Tuning an antibody Fv against an HK97 gp10 family phage protein

The target, from Hymenobacter: MDRLEELSRGFARLHRVLKAQVEETVRENTAFLEDANTEQLSQGKDSAGQDITPEYADLTIALKQVKGQPTDRVTLRDSGDFYTSIVTKLGGNQFELVATDPKAPELLEKYGDEVLGLSEQALDEFRQDYVKDDLRQAARKTLGL

The starting heavy and light variable domains: VH: QVQLVQSGGGVVQPGRSLKLSCLASGYTFTKHNINWVKQRPGRGLEWIGRIDPRTGNTHYNQDFKDRFTISRDKSKNTLYLQMNSLRPEDTAVYYCARLGAVSSNDWGQGTLVTVSS VL: DIQMTQSPSTLSASVGDRVTITCKASENIDNWLSWYQQKPGKAPKLLIYGADILDTGVPSRFSGSGSGTDFTLTISSLQPDDFATYYCGQYDKTPRTFGQGTKVEVK

Backbone model:
């Protein structure tokens, strides 16, 4: 057994392994990513951390009061169909949150594309809670540490 | 030192039910999906489905969806495969597995289920 | 569902032989393909993922190639420990699907 030879081969392949691990971590944890987006929306925030505008019309406020939903911020939640339509799409070296609700194009035109996606705070949480440990384990396995 | 320790197999008559268990240790239970895989004697592998242990959300191969249910108990770090209305063709070894390609590919030891009169 | 077809189903070989197993996907799966080794009474063991990346600890005599729909597992010089059944599996789309297996046995 040649441990130095094993380490050398491990370093030579490490870039490819870590890239594969990030893709796998995203693929395995789409529920976290999608929940983070809907959590932002429930707080009336877009992915830039800004309040979602324009404000609700008076009729919309009345309907939300009947449903017991927030009226002091725009959440894009009516029946919850928009929220449940948010899915993660993987492309190349990145992921994208998209909405499959038929009204999504209309909502994005009105409220902006940034209602879909994660804030820097949510991205940092994903990196710290999922990606860091997975990358560390992948690196240790690849290097035999 | 990830371990998936399986139990609950045995011989049962057609039409009966059986619940298989998979006890997970050595990793954070809620961070990794668990899959169930069927292997009939002398045959290949069939994916039954998977569960996200954080949420309980499941995805199934349609061939199994009507009779098999995947669940988990977070307090026991245990996953389950409930098999109903068993048929002779369900005779197989059943595996629970983490099917991550890179750092989280780990299989249980397998549980034999035999369905015969 | 994506069908995975392995060839051959059975292969007789001697120690030292170069062994080639092929796997064909019914649609493009890019490089989201794994190869597994299974010995009797044991769970499958991952050998290769991403079509050509060796899992840690797998001997360098194993290699994978291909992309899209056509994939190959090669054992450059068969060793006694390599007599086993080999499966390809795709992980691009749900449901995950596997080839029917290739048994490599003593000639």

The site was a helical surface rich in charged residues. Heavy CDR3 lay against the target's Ala20 and Gln21, heavy CDR1 met Asp133, and light CDR2 formed salt bridges with Arg16 and Lys141. Antibody residues are labelled heavy or light and numbered sequentially along each chain, and unlabelled residues belong to the target. All structures and binding changes here were computed, not measured.

1. In this binder, heavy Val102→Glu, heavy Ser104→Lys and light Trp32→His left predicted binding about the same. Heavy Glu102 paired with Arg13, heavy Lys104 with Glu24 and Asp134, and light His32 hydrogen-bonded to Glu23 and Arg27. Losing heavy Val102's packing on Ala20 and Gln21, and heavy Ser103's bond to Gln21, may have offset these gains. The starting design remained the current lead.

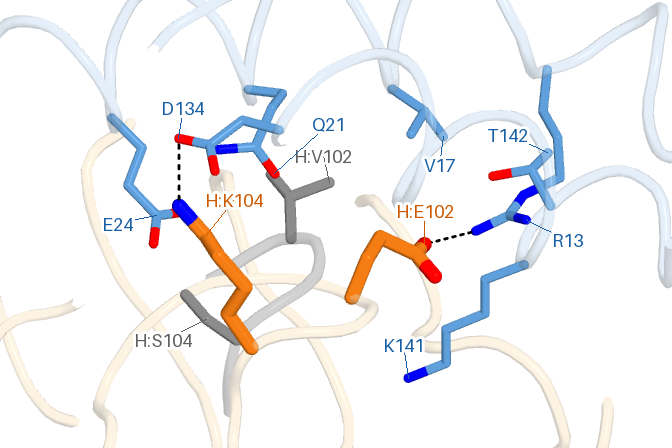
Heavy Val102→Glu and Ser104→Lys near Arg13, Glu24 and Asp134, with old side chains gray, new ones orange and target residues blue. The close-ups each come from a single predicted structure, whose polar contacts are dashed; only those that persist from model to model count as bonds in the text.

2. Relative to the current lead, heavy Lys31→Arg with heavy His32→Tyr made a better predicted binder. The lysine had paired with Asp133, whereas arginine's broad charged tip reached Asp134 too. The tyrosine hydrogen-bonded to Asp134, which the histidine had only grazed. Both plausibly suited this acidic patch, and both were kept.

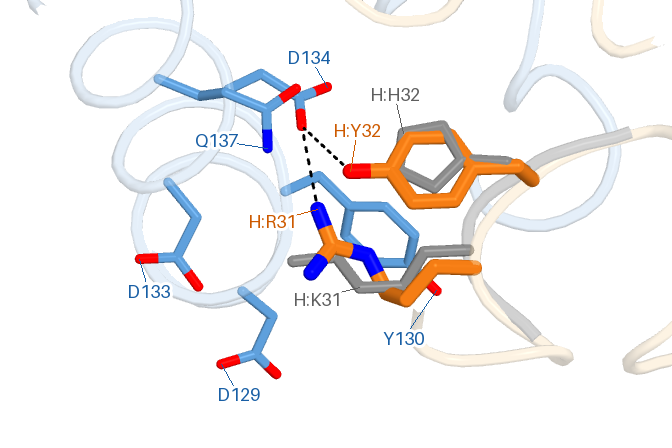
Heavy Lys31→Arg and His32→Tyr beside Asp133 and Asp134.

3. Light Tyr91→Pro made modelled binding stronger and was carried forward. The tyrosine's backbone bond to Arg27 disappeared, but light Asp92 gained a salt bridge to that arginine and light Trp32 settled against Glu24. Proline restricts the backbone, so it may have helped by positioning its neighbours.

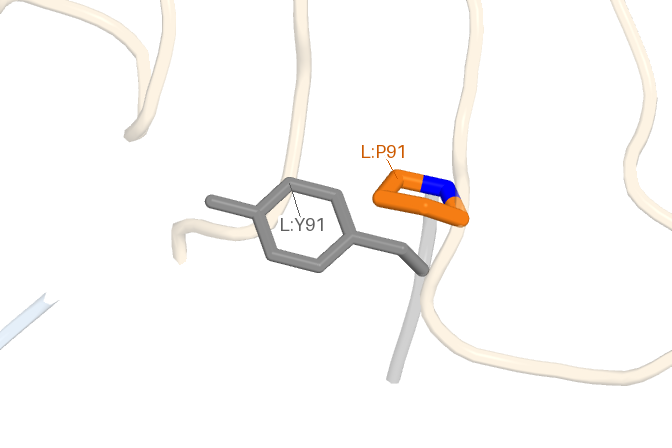
Light Tyr91→Pro, with no target residue near enough to draw.

4. With heavy Ser103→Leu, the predicted association seemed to hold, and the current lead stood. Serine's hydrogen bond to Gln21 gave way to wider packing, now including Gln21 and Asp134, and a backbone bond to Glu24. It looked like an even trade.

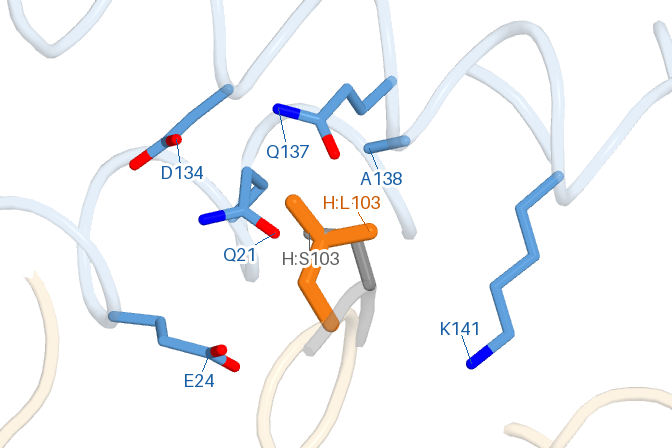
Heavy Ser103→Leu among Gln21, Glu24, Asp134 and Gln137.

5. On this prediction, heavy Val102→Ser with heavy Ser103→Leu would make binding weaker, so the pair was dropped. Heavy Ser102 hydrogen-bonded to Lys141 but gave up valine's packing on Ala20 and Gln21, and the leucine did not pack on Gln21 either. Since the leucine alone had been neutral, the small polar serine was the likely liability.

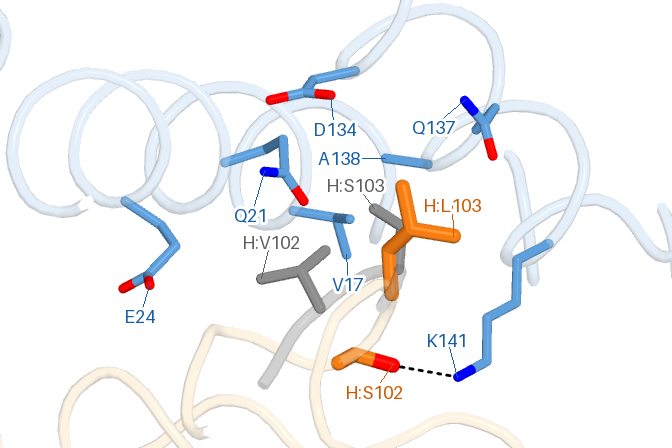
Heavy Val102→Ser and Ser103→Leu near Gln21, Gln137 and Lys141.

6. Heavy Arg31→Lys with heavy Gly100→Ser reduced predicted binding and was set aside. The arginine had by now been engaging Asn29, Asp129, Tyr130 and Asp134, while the lysine paired with Asp133 and sat near the like-charged Arg136. Heavy Ser100 bonded to Glu24, but heavy Tyr32 lost its bond to Asp134. A weaker hold on the acidic patch may have been the cost.

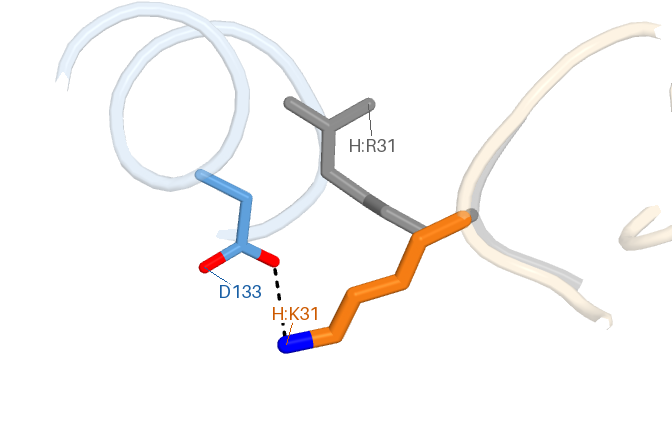
Heavy Arg31→Lys beside Asp133, with the old binder laid onto the new pose.

7. Heavy Asp52→Trp, heavy Gly100→Asn and light Arg96→Tyr made a poorer predicted binder than the current lead, which stayed. The tryptophan added packing on Ala31 and a bond to the Glu28 backbone, and the asparagine rested on Glu24 and Glu28. Those gains apparently could not cover the loss of light Arg96's salt bridge to Glu28 and heavy Val102's backbone bond to Lys141.

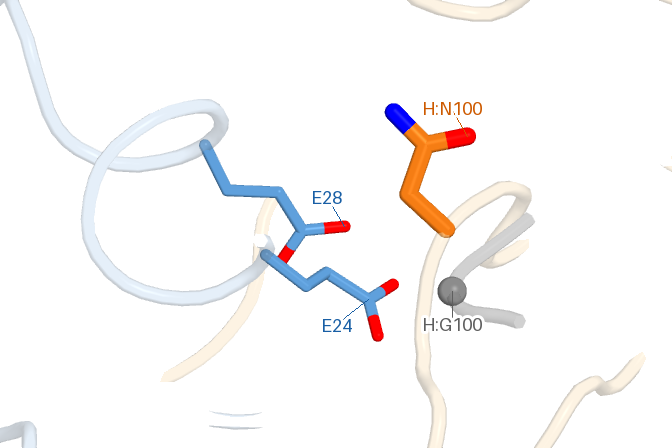
Heavy Gly100→Asn beside Glu24 and Glu28.

8. Heavy Leu99→Phe made computed binding weaker and was not kept. The leucine had no stable contact, and the ring only brushed Glu24. Heavy Asn33 lost its hydrogen bond to Glu28, so the effect may have been indirect.

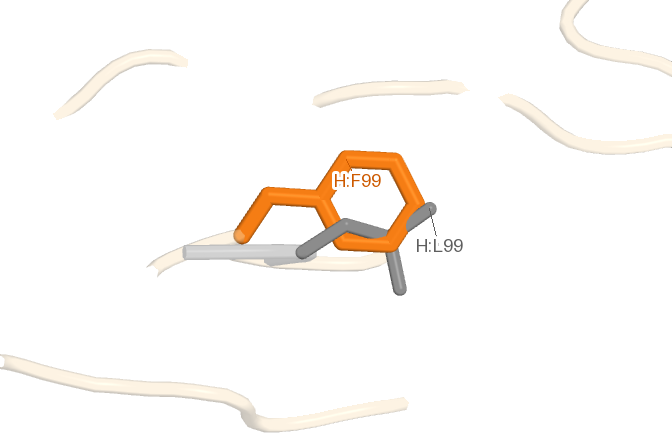
Heavy Leu99→Phe, with no target residue within drawing range.

9. With heavy Gly100→His, Val102→Pro and Ser103→Leu, the predicted association seemed to improve, giving a new current lead. Where glycine had offered almost nothing, histidine hydrogen-bonded to Gln21 and Asp134 and packed on Glu24 and Glu28. Proline preserved valine's packing and backbone bond to Lys141 while adding Val17. Leucine lay against Gln21, Asp134 and Gln137. The loop seemed to fit both stretches of helix more fully, though the credit belongs to the set.

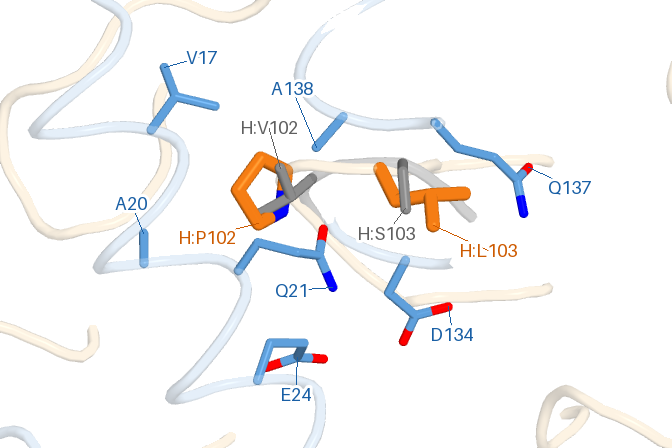
Heavy Val102→Pro and Ser103→Leu against Val17, Ala20, Gln21 and Gln137.

10. On this prediction, light Lys93→Arg would make binding no different. Neither side chain held on to the target, so exchanging one positive charge for another had little to act on. The lysine stayed.

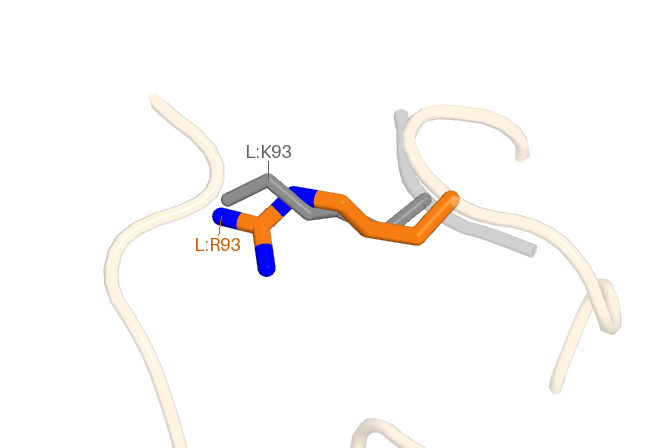
Light Lys93→Arg, with no target residue close enough to show.

11. In this binder, light Asp52→Leu with light Arg96→Tyr reduced predicted binding, and neither was kept. Their salt bridges to Arg16 and Glu28, respectively, vanished, and the uncharged replacements made little contact. Relieving light Arg96's close approach to Arg27 apparently did not compensate, nor did new heavy-chain bonds to Glu28.

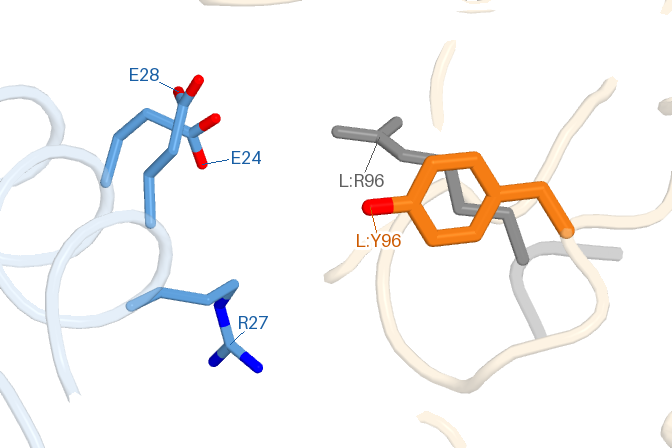
Light Arg96→Tyr near Glu24, Arg27 and Glu28.

12. Heavy Leu99→Phe, light Lys93→Arg and light Thr94→Tyr made a predicted binder roughly equivalent to the current lead, which was retained. The phenylalanine skimmed Glu24 and Glu28 as leucine had, the arginine stayed out of contact, and the tyrosine only just reached Glu28. The contacts did not explain why phenylalanine was tolerated this time.

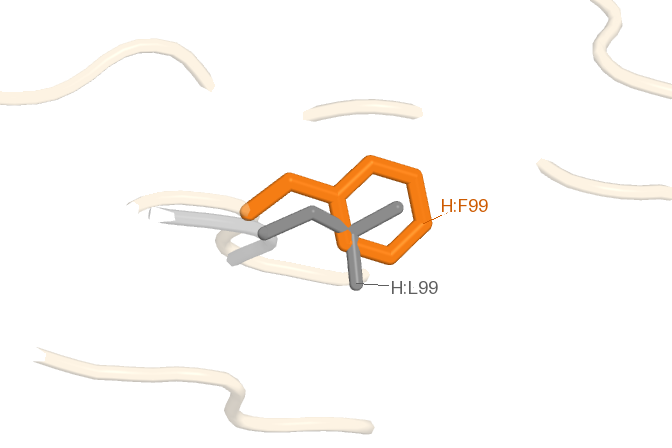
Heavy Leu99→Phe, with no target residue near enough to include.

13. Heavy Thr55→Ser with heavy Leu99→Phe made modelled binding no different, and neither was adopted. Heavy position 55 had no lasting contact with either side chain, and the phenylalanine again stayed at the margin.

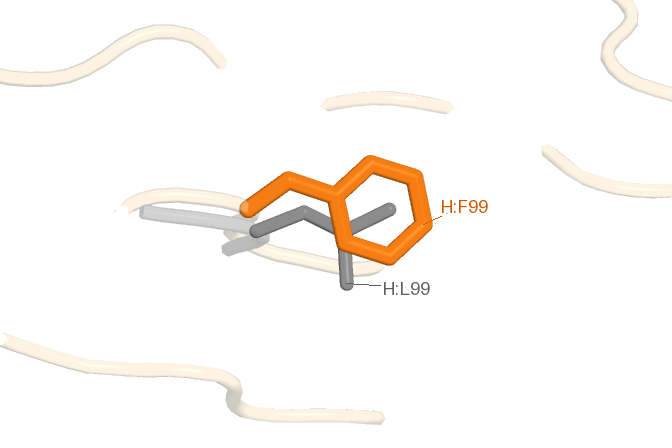
Heavy Leu99→Phe, without any target residue in drawing range.

14. With heavy Ile34→Val, heavy Thr55→Ser and light Lys93→Arg, the predicted association seemed to hold. All were conservative mutations at positions that engaged the target neither before nor after. The current lead was unchanged.

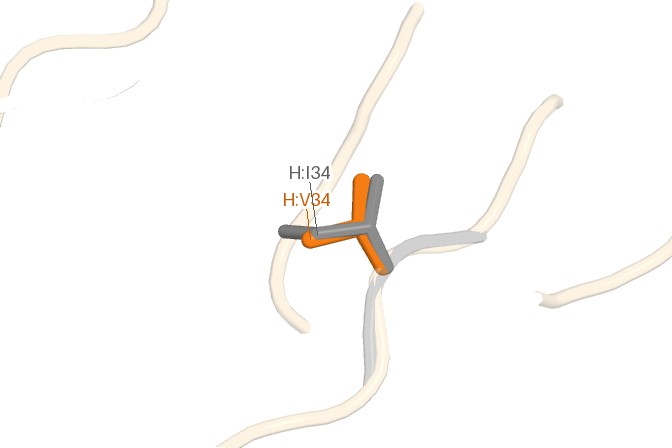
Heavy Ile34→Val, with no target residue close enough to draw.

15. On this prediction, heavy Tyr32→Phe with heavy Ser104→Ile would make binding far weaker, so both were discarded. Without tyrosine's hydroxyl, the hydrogen bonds to Asp134 and Gln137 disappeared and the ring hardly met the target. The isoleucine found no contact where serine had grazed Lys141, and heavy Leu103 lost its packing on Gln21. The hydroxyl was the obvious suspect, but neither mutation was tested alone.

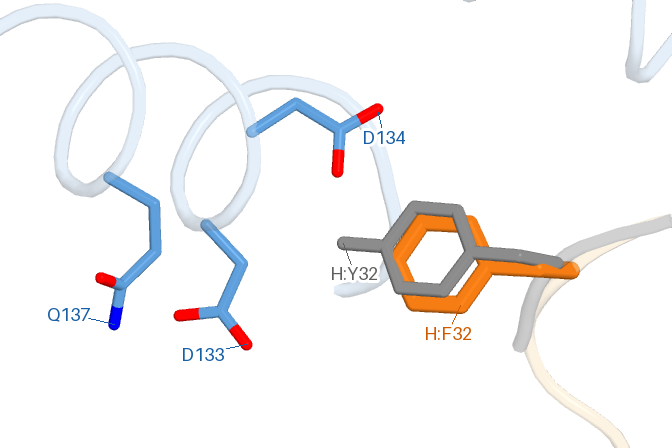
Heavy Tyr32→Phe beside Asp133, Asp134 and Gln137.

Variant 9 was the best overall, combining heavy Lys31→Arg, His32→Tyr, Gly100→His, Val102→Pro and Ser103→Leu with light Tyr91→Pro. It was predicted to bind far better than the starting design, with moderate confidence in the modelled interface.

The final sequences: VH: QVQLVQSGGGVVQPGRSLKLSCLASGYTFTRYNINWVKQRPGRGLEWIGRIDPRTGNTHYNQDFKDRFTISRDKSKNTLYLQMNSLRPEDTAVYYCARLHAPLSNDWGQGTLVTVSS VL: DIQMTQSPSTLSASVGDRVTITCKASENIDNWLSWYQQKPGKAPKLLIYGADILDTGVPSRFSGSGSGTDFTLTISSLQPDDFATYYCGQPDKTPRTFGQGTKVEVK

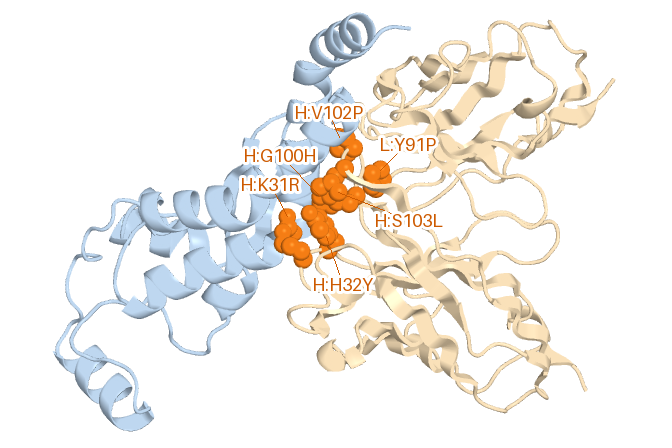
The whole final complex, with the target pale blue, the binder pale orange and side chains that differ from the start as orange spheres.

For this target, the predictions favor hydrogen-bond donors around Asp134: arginine at heavy 31, tyrosine at heavy 32 and histidine at heavy 100. They favor a compact nonpolar residue such as proline at heavy 102, against Val17, Ala20 and Gln21, with its backbone bonded to Lys141. Leucine at heavy 103 fitted that arrangement but offered no predicted gain alone. In the light chain, they favor proline at 91 near Arg27, and keeping the charge pairs of light Asp52 with Arg16 and light Arg96 with Glu28.

The predictions argue against removing those charges, putting serine at heavy 102, or pairing phenylalanine at heavy 32 with isoleucine at heavy 104, although each warning comes from combined mutations. Extra bulk at heavy 99 and conservative swaps away from the interface brought no predicted benefit.